Target, an Asp23/Gls24 family envelope stress response protein from Streptosporangiales (possibly a single domain of it): MSELAHEIAEVVRRCPDVADLSGGPFGTVATYLPGERVSGVALREDEVEVSVVVQPGRPLPEIADEVRAAVAPLVGDRPVNVHIGGIR

Starting nanobody: EVQLAESGGGLVEPGGSLRLSCAASGRTSSISIMGWGRQAPGKQRELVATITSGGIAFYVDSVKGRFTISRDNAKNTVYLQMNSLKPEDTAVYYCNARTIISGVLRPKSWGQGTQVTVSS

The two are predicted to dock like this:
């Protein structure tokens, strides 16, 4: 679980036009581990939620599709929900 | 609902090649990711490769450099070119598709499978 949250964050950061992971407007998208917090990744039993801030340029649906595709192999059959919380 | 039909399996000698095809029908407009899994006797089904509608591919380490996934979006068809086949590749190969509903990538739908046998 803990290594998986970091692995997800790593692949998301490598996606083109992703500027940063973000906990969203209320900081609620996160995975809490002993002594640390992985912002922008909520790793749940029945779904995975990812929240990002993106750079301008490409259509947001294309960026979201790439993030979903990068995360999907890591999380089995769980639904993947991607939020774009802003543009930087 | 999406229906998946695999073809192209068979018996091949080690070092040989096969090309699998999988055609999707039904509600194909929501398909985001297509891919392949495989299941050897007595083992759990494992991921092999996936590809997005934009052509971004993922491969598991055991097949990188030997297998190539490709996709024809107009035909709703995904292909798996399998080269340098090894006996360890012997399995039933299953096509899969994932749809997006309301921005959420849904669990996989699976085909019925096609047998690939690599004789040692």
């Amino acid at each position: 679980m803990s290594e998986l949250a970091h692995e997800i964050a790593e692949v998301v950061r490598r996606c083109p036009d992703v500027a940063d992971l973000s906990g969203g407007p209320f900081g609620t998208v996160a995975t809490y581990l002993p002594g640390e917090r992985v912002s922008g990744v909520a790793l749940r039993e029945d779904e995975v939620e990812v929240s990002v801030v993106v750079q301008p340029g490409r259509p947001l649906p294309e960026i979201a599709d790439e993030v979903r595709a990068a995360v999907a192999p890591l999380v089995g059959d769980r639904p993947v929900n991607v939020h774009i919380g802003g543009i930087r | 609902e999406v229906q998946l039909a695999e073809s192209g399996g068979g018996l091949v000698e080690p070092g040989g090649s096969l090309r699998l095809s999988c055609a999707a029908s039904g509600r194909t407009s929501s398909i985001s990711i297509m891919g392949w899994g495989r299941q050897a006797p007595g083992k759990q089904r494992e991921l092999v490769a996936t590809i997005t509608s934009g052509g971004i591919a993922f491969y598991v380490d055991s097949v990188k450099g030997r297998f190539t996934i490709s996709r024809d979006n107009a035909k709703n068809t995904v292909y798996l070119q399998m080269n340098s086949l090894k006996p360890e590749d012997t399995a039933v190969y299953y096509c899969n598709a994932r749809t997006i509903i309301s921005g959420v990538l849904r669990p996989k739908s699976w085909g019925q499978g096609t047998q690939v046998t690599v004789s040692s």

The site comprises a target helix around A69, the loop containing D77 and the strand beginning at V80. Initially, the nanobody's CDR1, CDR2 and framework residue L47 lie against the helix, while CDR3 reaches target R68, the loop and the strand. Numbering is sequential along each chain, not by an antibody scheme. All structures and binding effects described here are computed, not measured. Each candidate mutates the baseline, the best nanobody so far, and is compared with it.

## Candidate 1

I56Y+R98Y replaces a CDR2 isoleucine touching target E66 and a CDR3 arginine hydrogen-bonded to the backbone of target G76 and R78. The predicted gain is large, and this becomes the baseline. Y56 spans target P16 and E66, Y98 only grazes A72, and nanobody T50 gains a hydrogen bond to the backbone of target A69. Broader helix-side packing may outweigh the lost arginine bonds and the lost salt bridge from nanobody K108 to target D77.

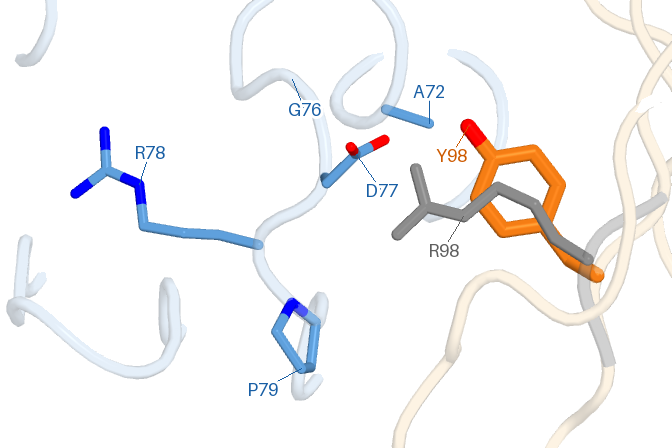
R98Y near target A72 and G76–P79, with the old side chain gray, the new one orange and target residues blue. The close-ups each come from a single predicted structure, whose polar contacts are dashed; the text counts only contacts that most of the models share.

## Candidate 2

Y56S+F58N+I100T changes residues that pack on target P16 and E66, A69 and A70, and R68, respectively. Computed binding goes down sharply. No reliable pose emerges, plausibly because small polar groups cannot replace two aromatic rings on the helix.

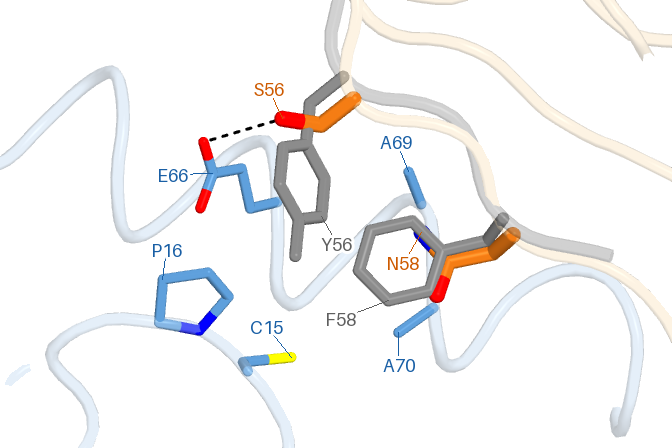
F58N and Y56S near target P16, E66, A69 and A70.

## Candidate 3

G54T+G103T replaces two glycines: G54 has no steady contact, and the G103 backbone hydrogen-bonds to target R68. The calculation favors the pair, which is carried forward. T103 keeps that bond, adds one to target N81 and pairs backbones with V82, while T54 brushes E62. Threonine suits extended backbones, so better strand pairing is a likely contributor.

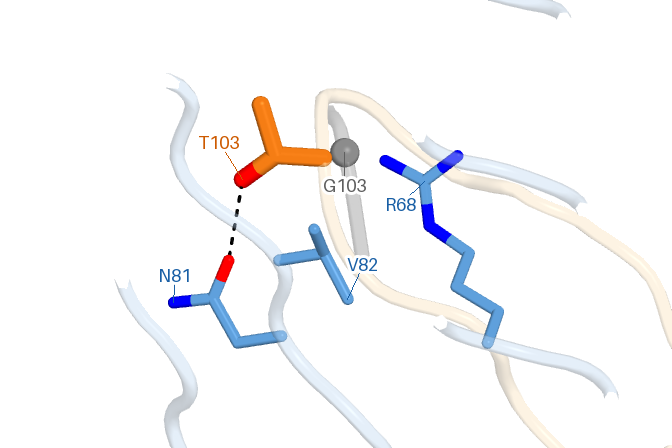
G103T with target R68, N81 and V82.

## Candidate 4

I33Y+Y98R+R106Q alters CDR1's contact with target R68 and A69 and CDR3's contacts with A72 and P79. A large predicted loss follows, with no dependable pose. Tyrosine may crowd the helix, although the reversion to arginine or the glutamine could also be responsible.

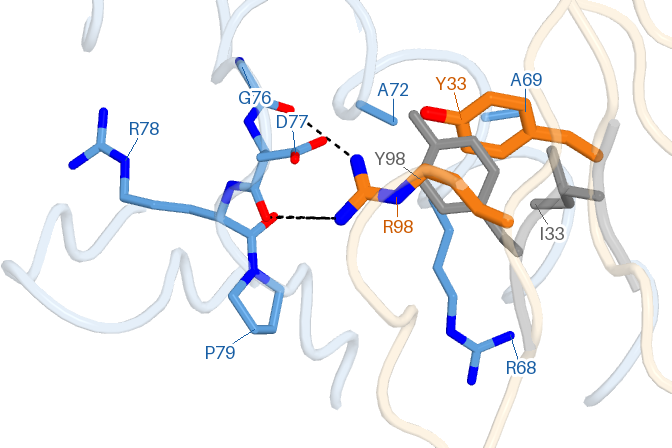
Y98R and I33Y near target R68, A69, A72 and G76–P79.

## Candidate 5

In S30I+I100T+P107I, S30 has no steady partner, I100 touches target R68 and P107 touches D77. The combination is predicted to be beneficial and becomes the baseline. The mutated positions keep the same partners, I30 still has none, and nanobody V104 loses target P79, so the contacts do not explain the gain. Its tolerance of I100T does suggest that candidate 2 suffered from its aromatic substitutions.

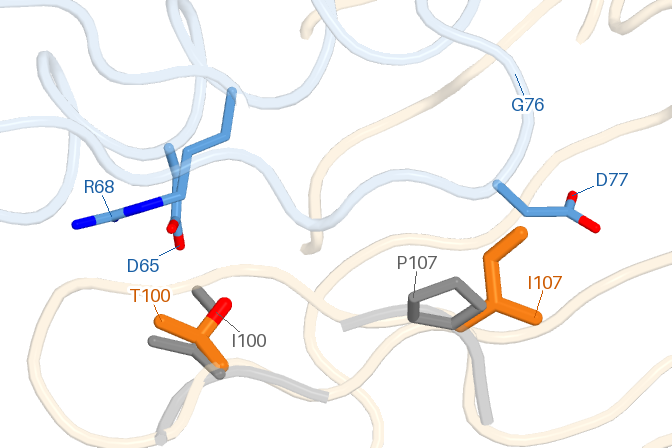
I100T and P107I near target D65, R68, G76 and D77.

## Candidate 6

T52N+F58L+L105Y affects T52, on target D65 and E66; F58, now on V11, A70 and P73; and L105, which packs on R68 and V80 and pairs backbones with V80. The calculation strongly disfavors it and cannot place the nanobody reliably. Both helix packing and strand pairing may be disturbed.

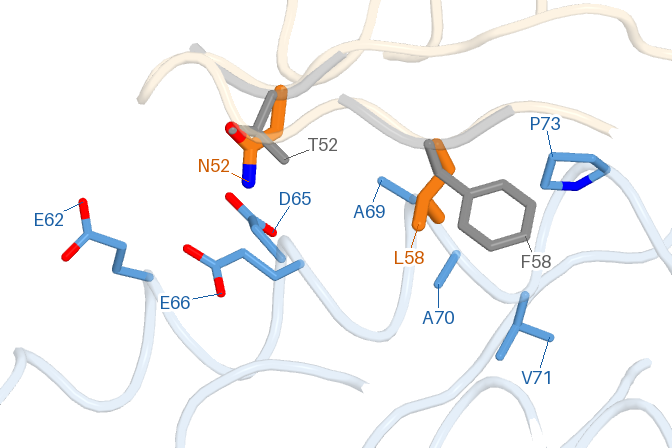
F58L and T52N, overlaid on the earlier pose, near target D65, E66, A70 and P73.

## Candidate 7

T50L+F58Y changes the threonine that hydrogen-bonds to target A69 and packs on A69 and P73, plus the ring on V11, A70 and P73. Computed binding goes down. L50 retains the packing but has no hydroxyl for the bond, and Y58 trades target V11 for A69. Either change could loosen the fit.

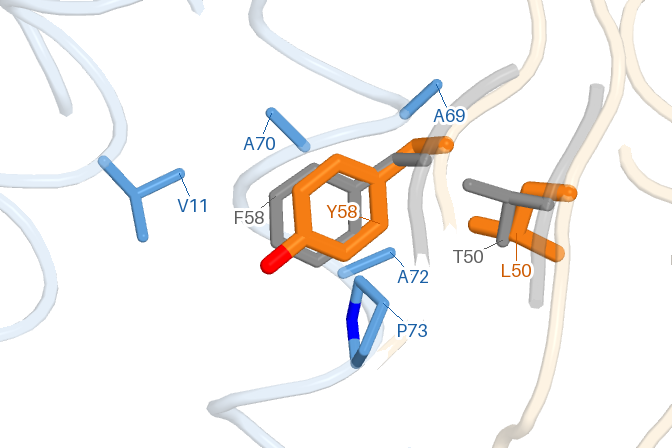
F58Y and T50L near target V11, A69, A70 and P73.

## Candidate 8

T50I+L105F replaces the threonine bonded to target A69 and the leucine on R68 and V80. The predicted loss is large, and the pose is uncertain. Isoleucine keeps threonine's branching without its hydroxyl, and phenylalanine may be too bulky beside the strand.

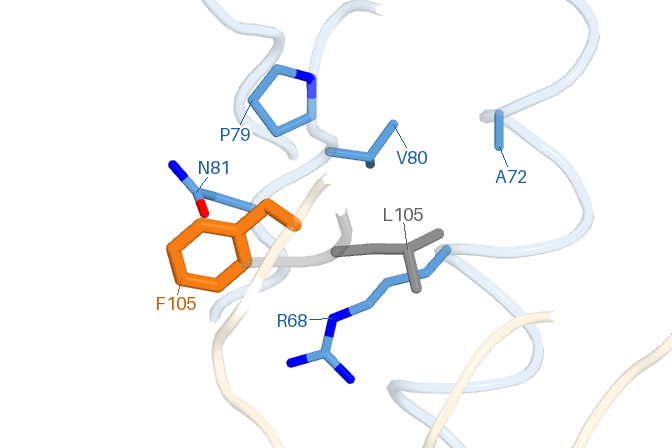
L105F near target R68, A72 and V80.

## Candidate 9

T50R+T54V+T103S changes three hydrogen-bonding threonines: T50 at target A69, T54 now at E62, and T103 at R68, N81 and V82, with packing on H83. It is predicted to be strongly deleterious, and no credible pose results. Arginine may not fit, valine lacks the hydroxyl and serine offers less packing, but these effects cannot be separated.

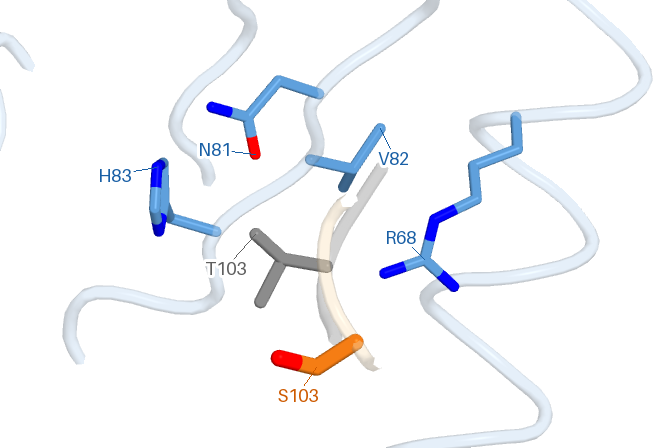
T103S, overlaid on the earlier pose, with target R68 and N81–H83.

## Candidate 10

R106Y+K108I replaces an arginine resting on target P79 and a lysine now without a steady partner. The pair is predicted to be neutral, leaving the baseline unchanged. Y106 keeps P79, which nanobody V104 also regains, and I108 makes no lasting contact. Neither positive charge appears necessary.

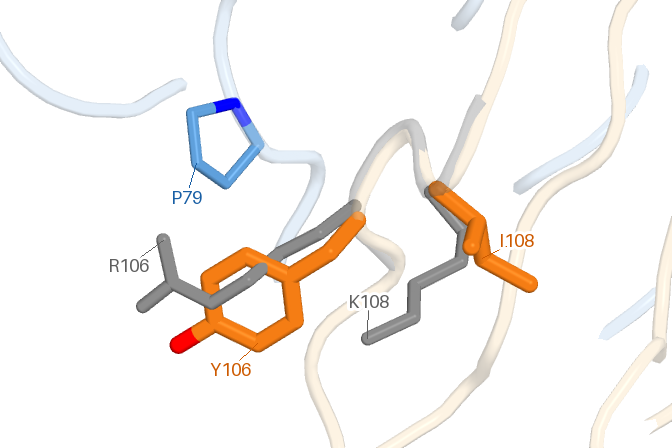
R106Y and K108I with target P79.

## Candidate 11

I33Y+F58L+I107S alters packing on target R68 and A69, on V11, A70 and P73, and on D77, respectively. Computed binding falls steeply, without a trustworthy pose. I33Y and F58L each appeared in an earlier loss, suggesting that side-chain shape matters along the helix.

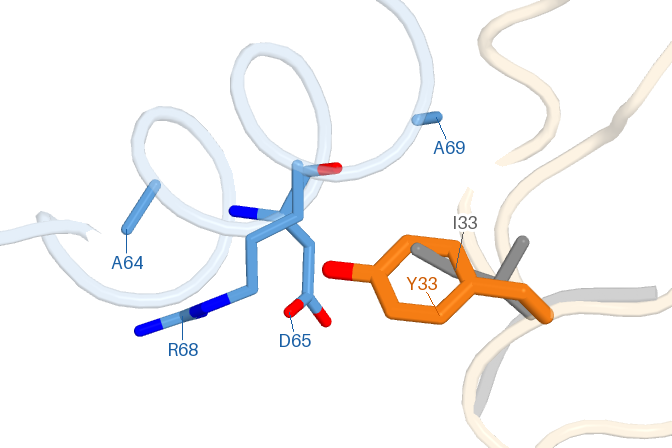
I33Y, overlaid on the earlier pose, near target D65, R68 and A69.

## Candidate 12

S53K+R106Y combines a CDR2 position lacking steady contacts with the arginine on target P79. Computed binding is essentially unchanged, and the baseline stays. K53 finds no partner despite the acidic helix, while nanobody Y106 and V104 both touch P79.

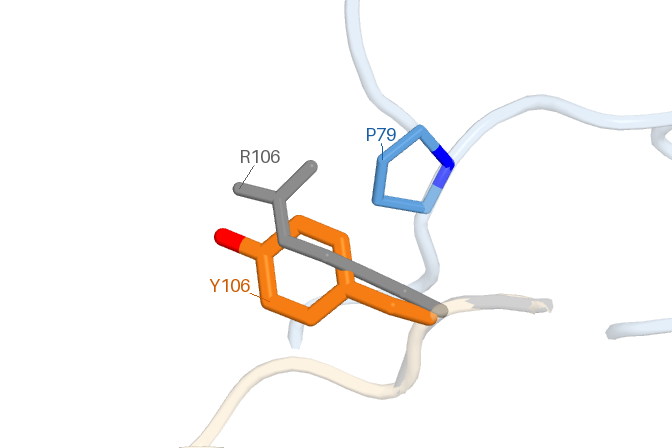
R106Y against target P79.

## Candidate 13

T54A+Y56W+F58L changes CDR2 residues that meet target E62, P16 and E66, and V11, A70 and P73, respectively. The result is a large predicted loss. A54 touches E62 without a hydrogen bond, W56 adds A69, and L58 retains only A70. Nanobody T50 also loses target A69 and P73, suggesting that CDR2 sits differently on the helix.

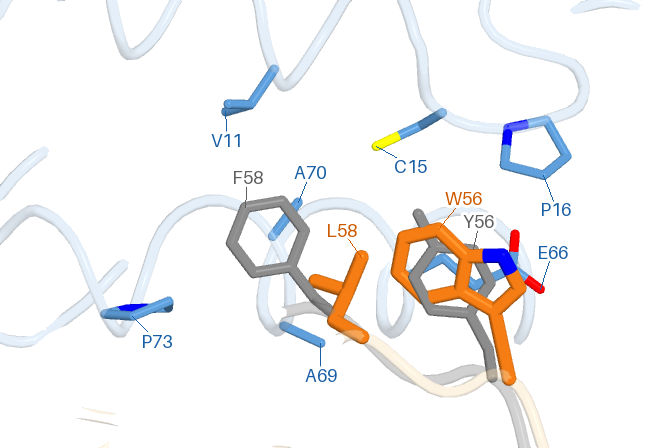
Y56W and F58L near target V11, P16, E66, A69, A70 and P73.

## Candidate 14

In S102E+R106Y, the serine only skims target R68 and the arginine lies on P79. The calculation shows no clear preference, so neither mutation is kept. E102 also just skims R68, forming no salt bridge despite the opposite charges. Nanobody Y106 and V104 again share target P79.

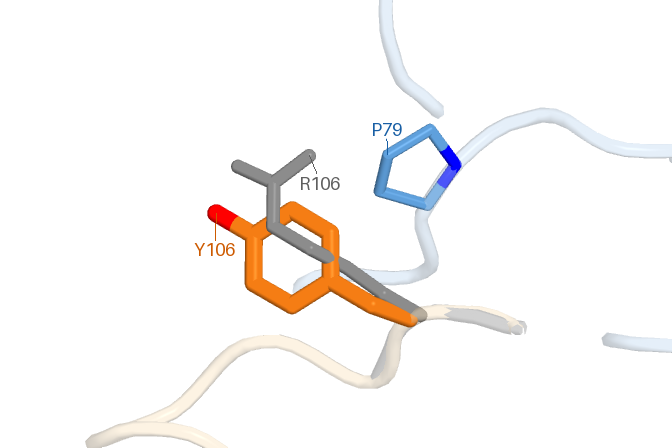
R106Y beside target P79.

## Candidate 15

Y56R+F58V+R106V replaces the rings on target P16 and E66 and on V11, A70 and P73, along with the arginine on P79. The set is strongly disfavored by the calculation, and its pose is unresolved. Any attraction between R56 and target E66 apparently cannot offset the other changes.

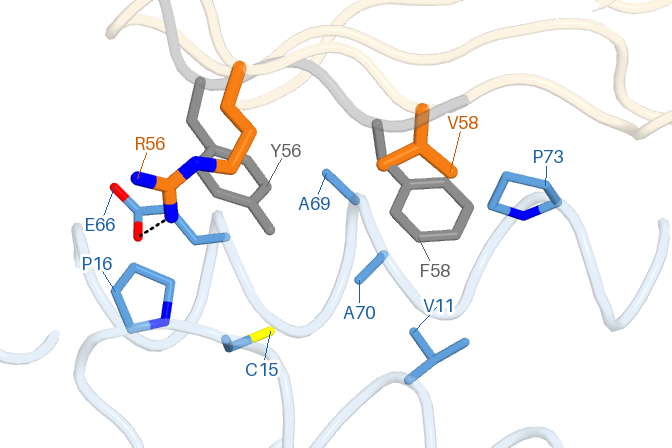
F58V and Y56R near target V11, P16, E66, A70 and P73.

## Candidate 16

L105I+R106S changes the leucine paired with target V80 and its neighbor on P79. Computed binding drops substantially. Both new residues make only glancing contacts, and the backbone pairing with V80 disappears. Nanobody T100 and T103 also lose packing on target R68 and H83, respectively. Altered branching at 105 or the shorter side chain at 106 may unseat CDR3.

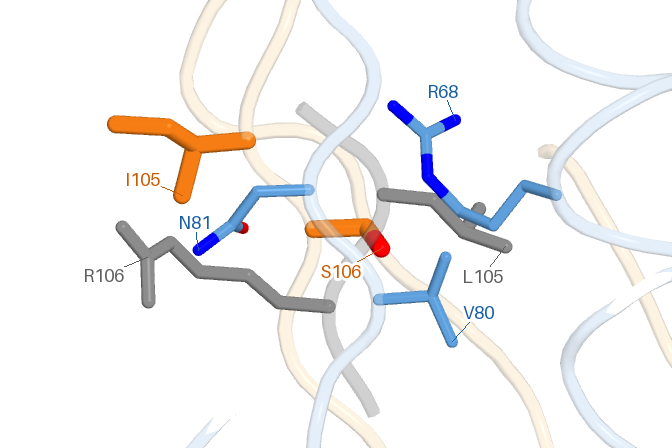
L105I and R106S, with the old nanobody overlaid on the new pose, near target R68, V80 and N81.

## Candidate 17

T50S+R106P replaces the threonine on target A69 and P73 and the arginine on P79. This is predicted to be highly deleterious, leaving no reliable pose. Serine keeps the hydroxyl but loses a methyl, while proline may distort the backbone next to the paired L105.

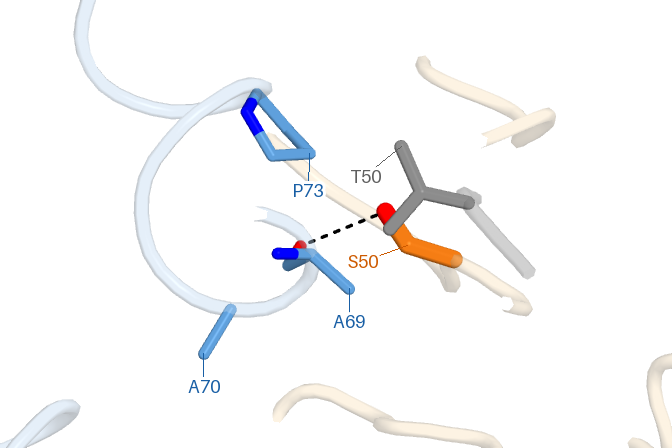
T50S near target A69, A70 and P73.

## Candidate 18

Y56K+F58S+V104Y alters both CDR2 rings, which cover target P16, E66, V11, A70 and P73, and the valine on N81. The calculation returns a large loss and no convincing pose. Reduced aromatic packing is a plausible cause, though Y104 may also crowd the strand.

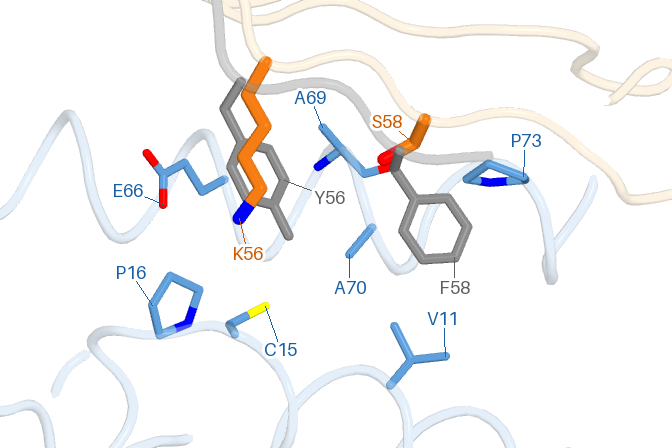
F58S and Y56K near target V11, P16, E66, A70 and P73.

## Best design and target preferences

Candidate 5 is the best overall, with a confidently modelled interface and a large predicted gain over the start. It carries S30I+G54T+I56Y+R98Y+I100T+G103T+P107I.

Final sequence: EVQLAESGGGLVEPGGSLRLSCAASGRTSIISIMGWGRQAPGKQRELVATITSTGYAFYVDSVKGRFTISRDNAKNTVYLQMNSLKPEDTAVYYCNAYTTISTVLRIKSWGQGTQVTVSS

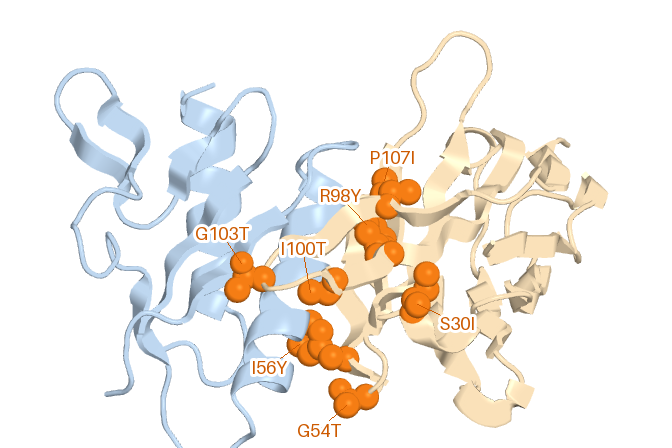
The whole final complex, with the target pale blue, the nanobody pale orange and the mutated side chains as orange spheres.

Mutations were always tested in groups, so preferences at single positions remain inferences. On the helix side, the predictions favor nanobody Y56 across target P16 and E66, F58 on the nonpolar V11, A70 and P73, and a compact I33 against R68 and A69. Threonine appears to suit position 50, where it both packs and bonds to the backbone of target A69, and position 54, where it bonds to E62. Nanobody L47, T52 and Y98 complete this surface.

Along the strand, the predictions favor backbone pairing of nanobody T103 with target V82 and L105 with V80, supported by V104 on N81 and by T100 and I107 on R68 and D77. Position 106 accepts arginine or tyrosine against target P79, whereas glutamine, valine, serine and proline appear only in predicted losses.

The calculations argue against replacing T50, Y56, F58 or L105, even conservatively, and against enlarging I33 to tyrosine. Adding charge at 53 or 102, or removing it at 108, brings no predicted benefit in the combinations tried. Close shape fit and hydrogen bonding appear to matter more to this site than added charge.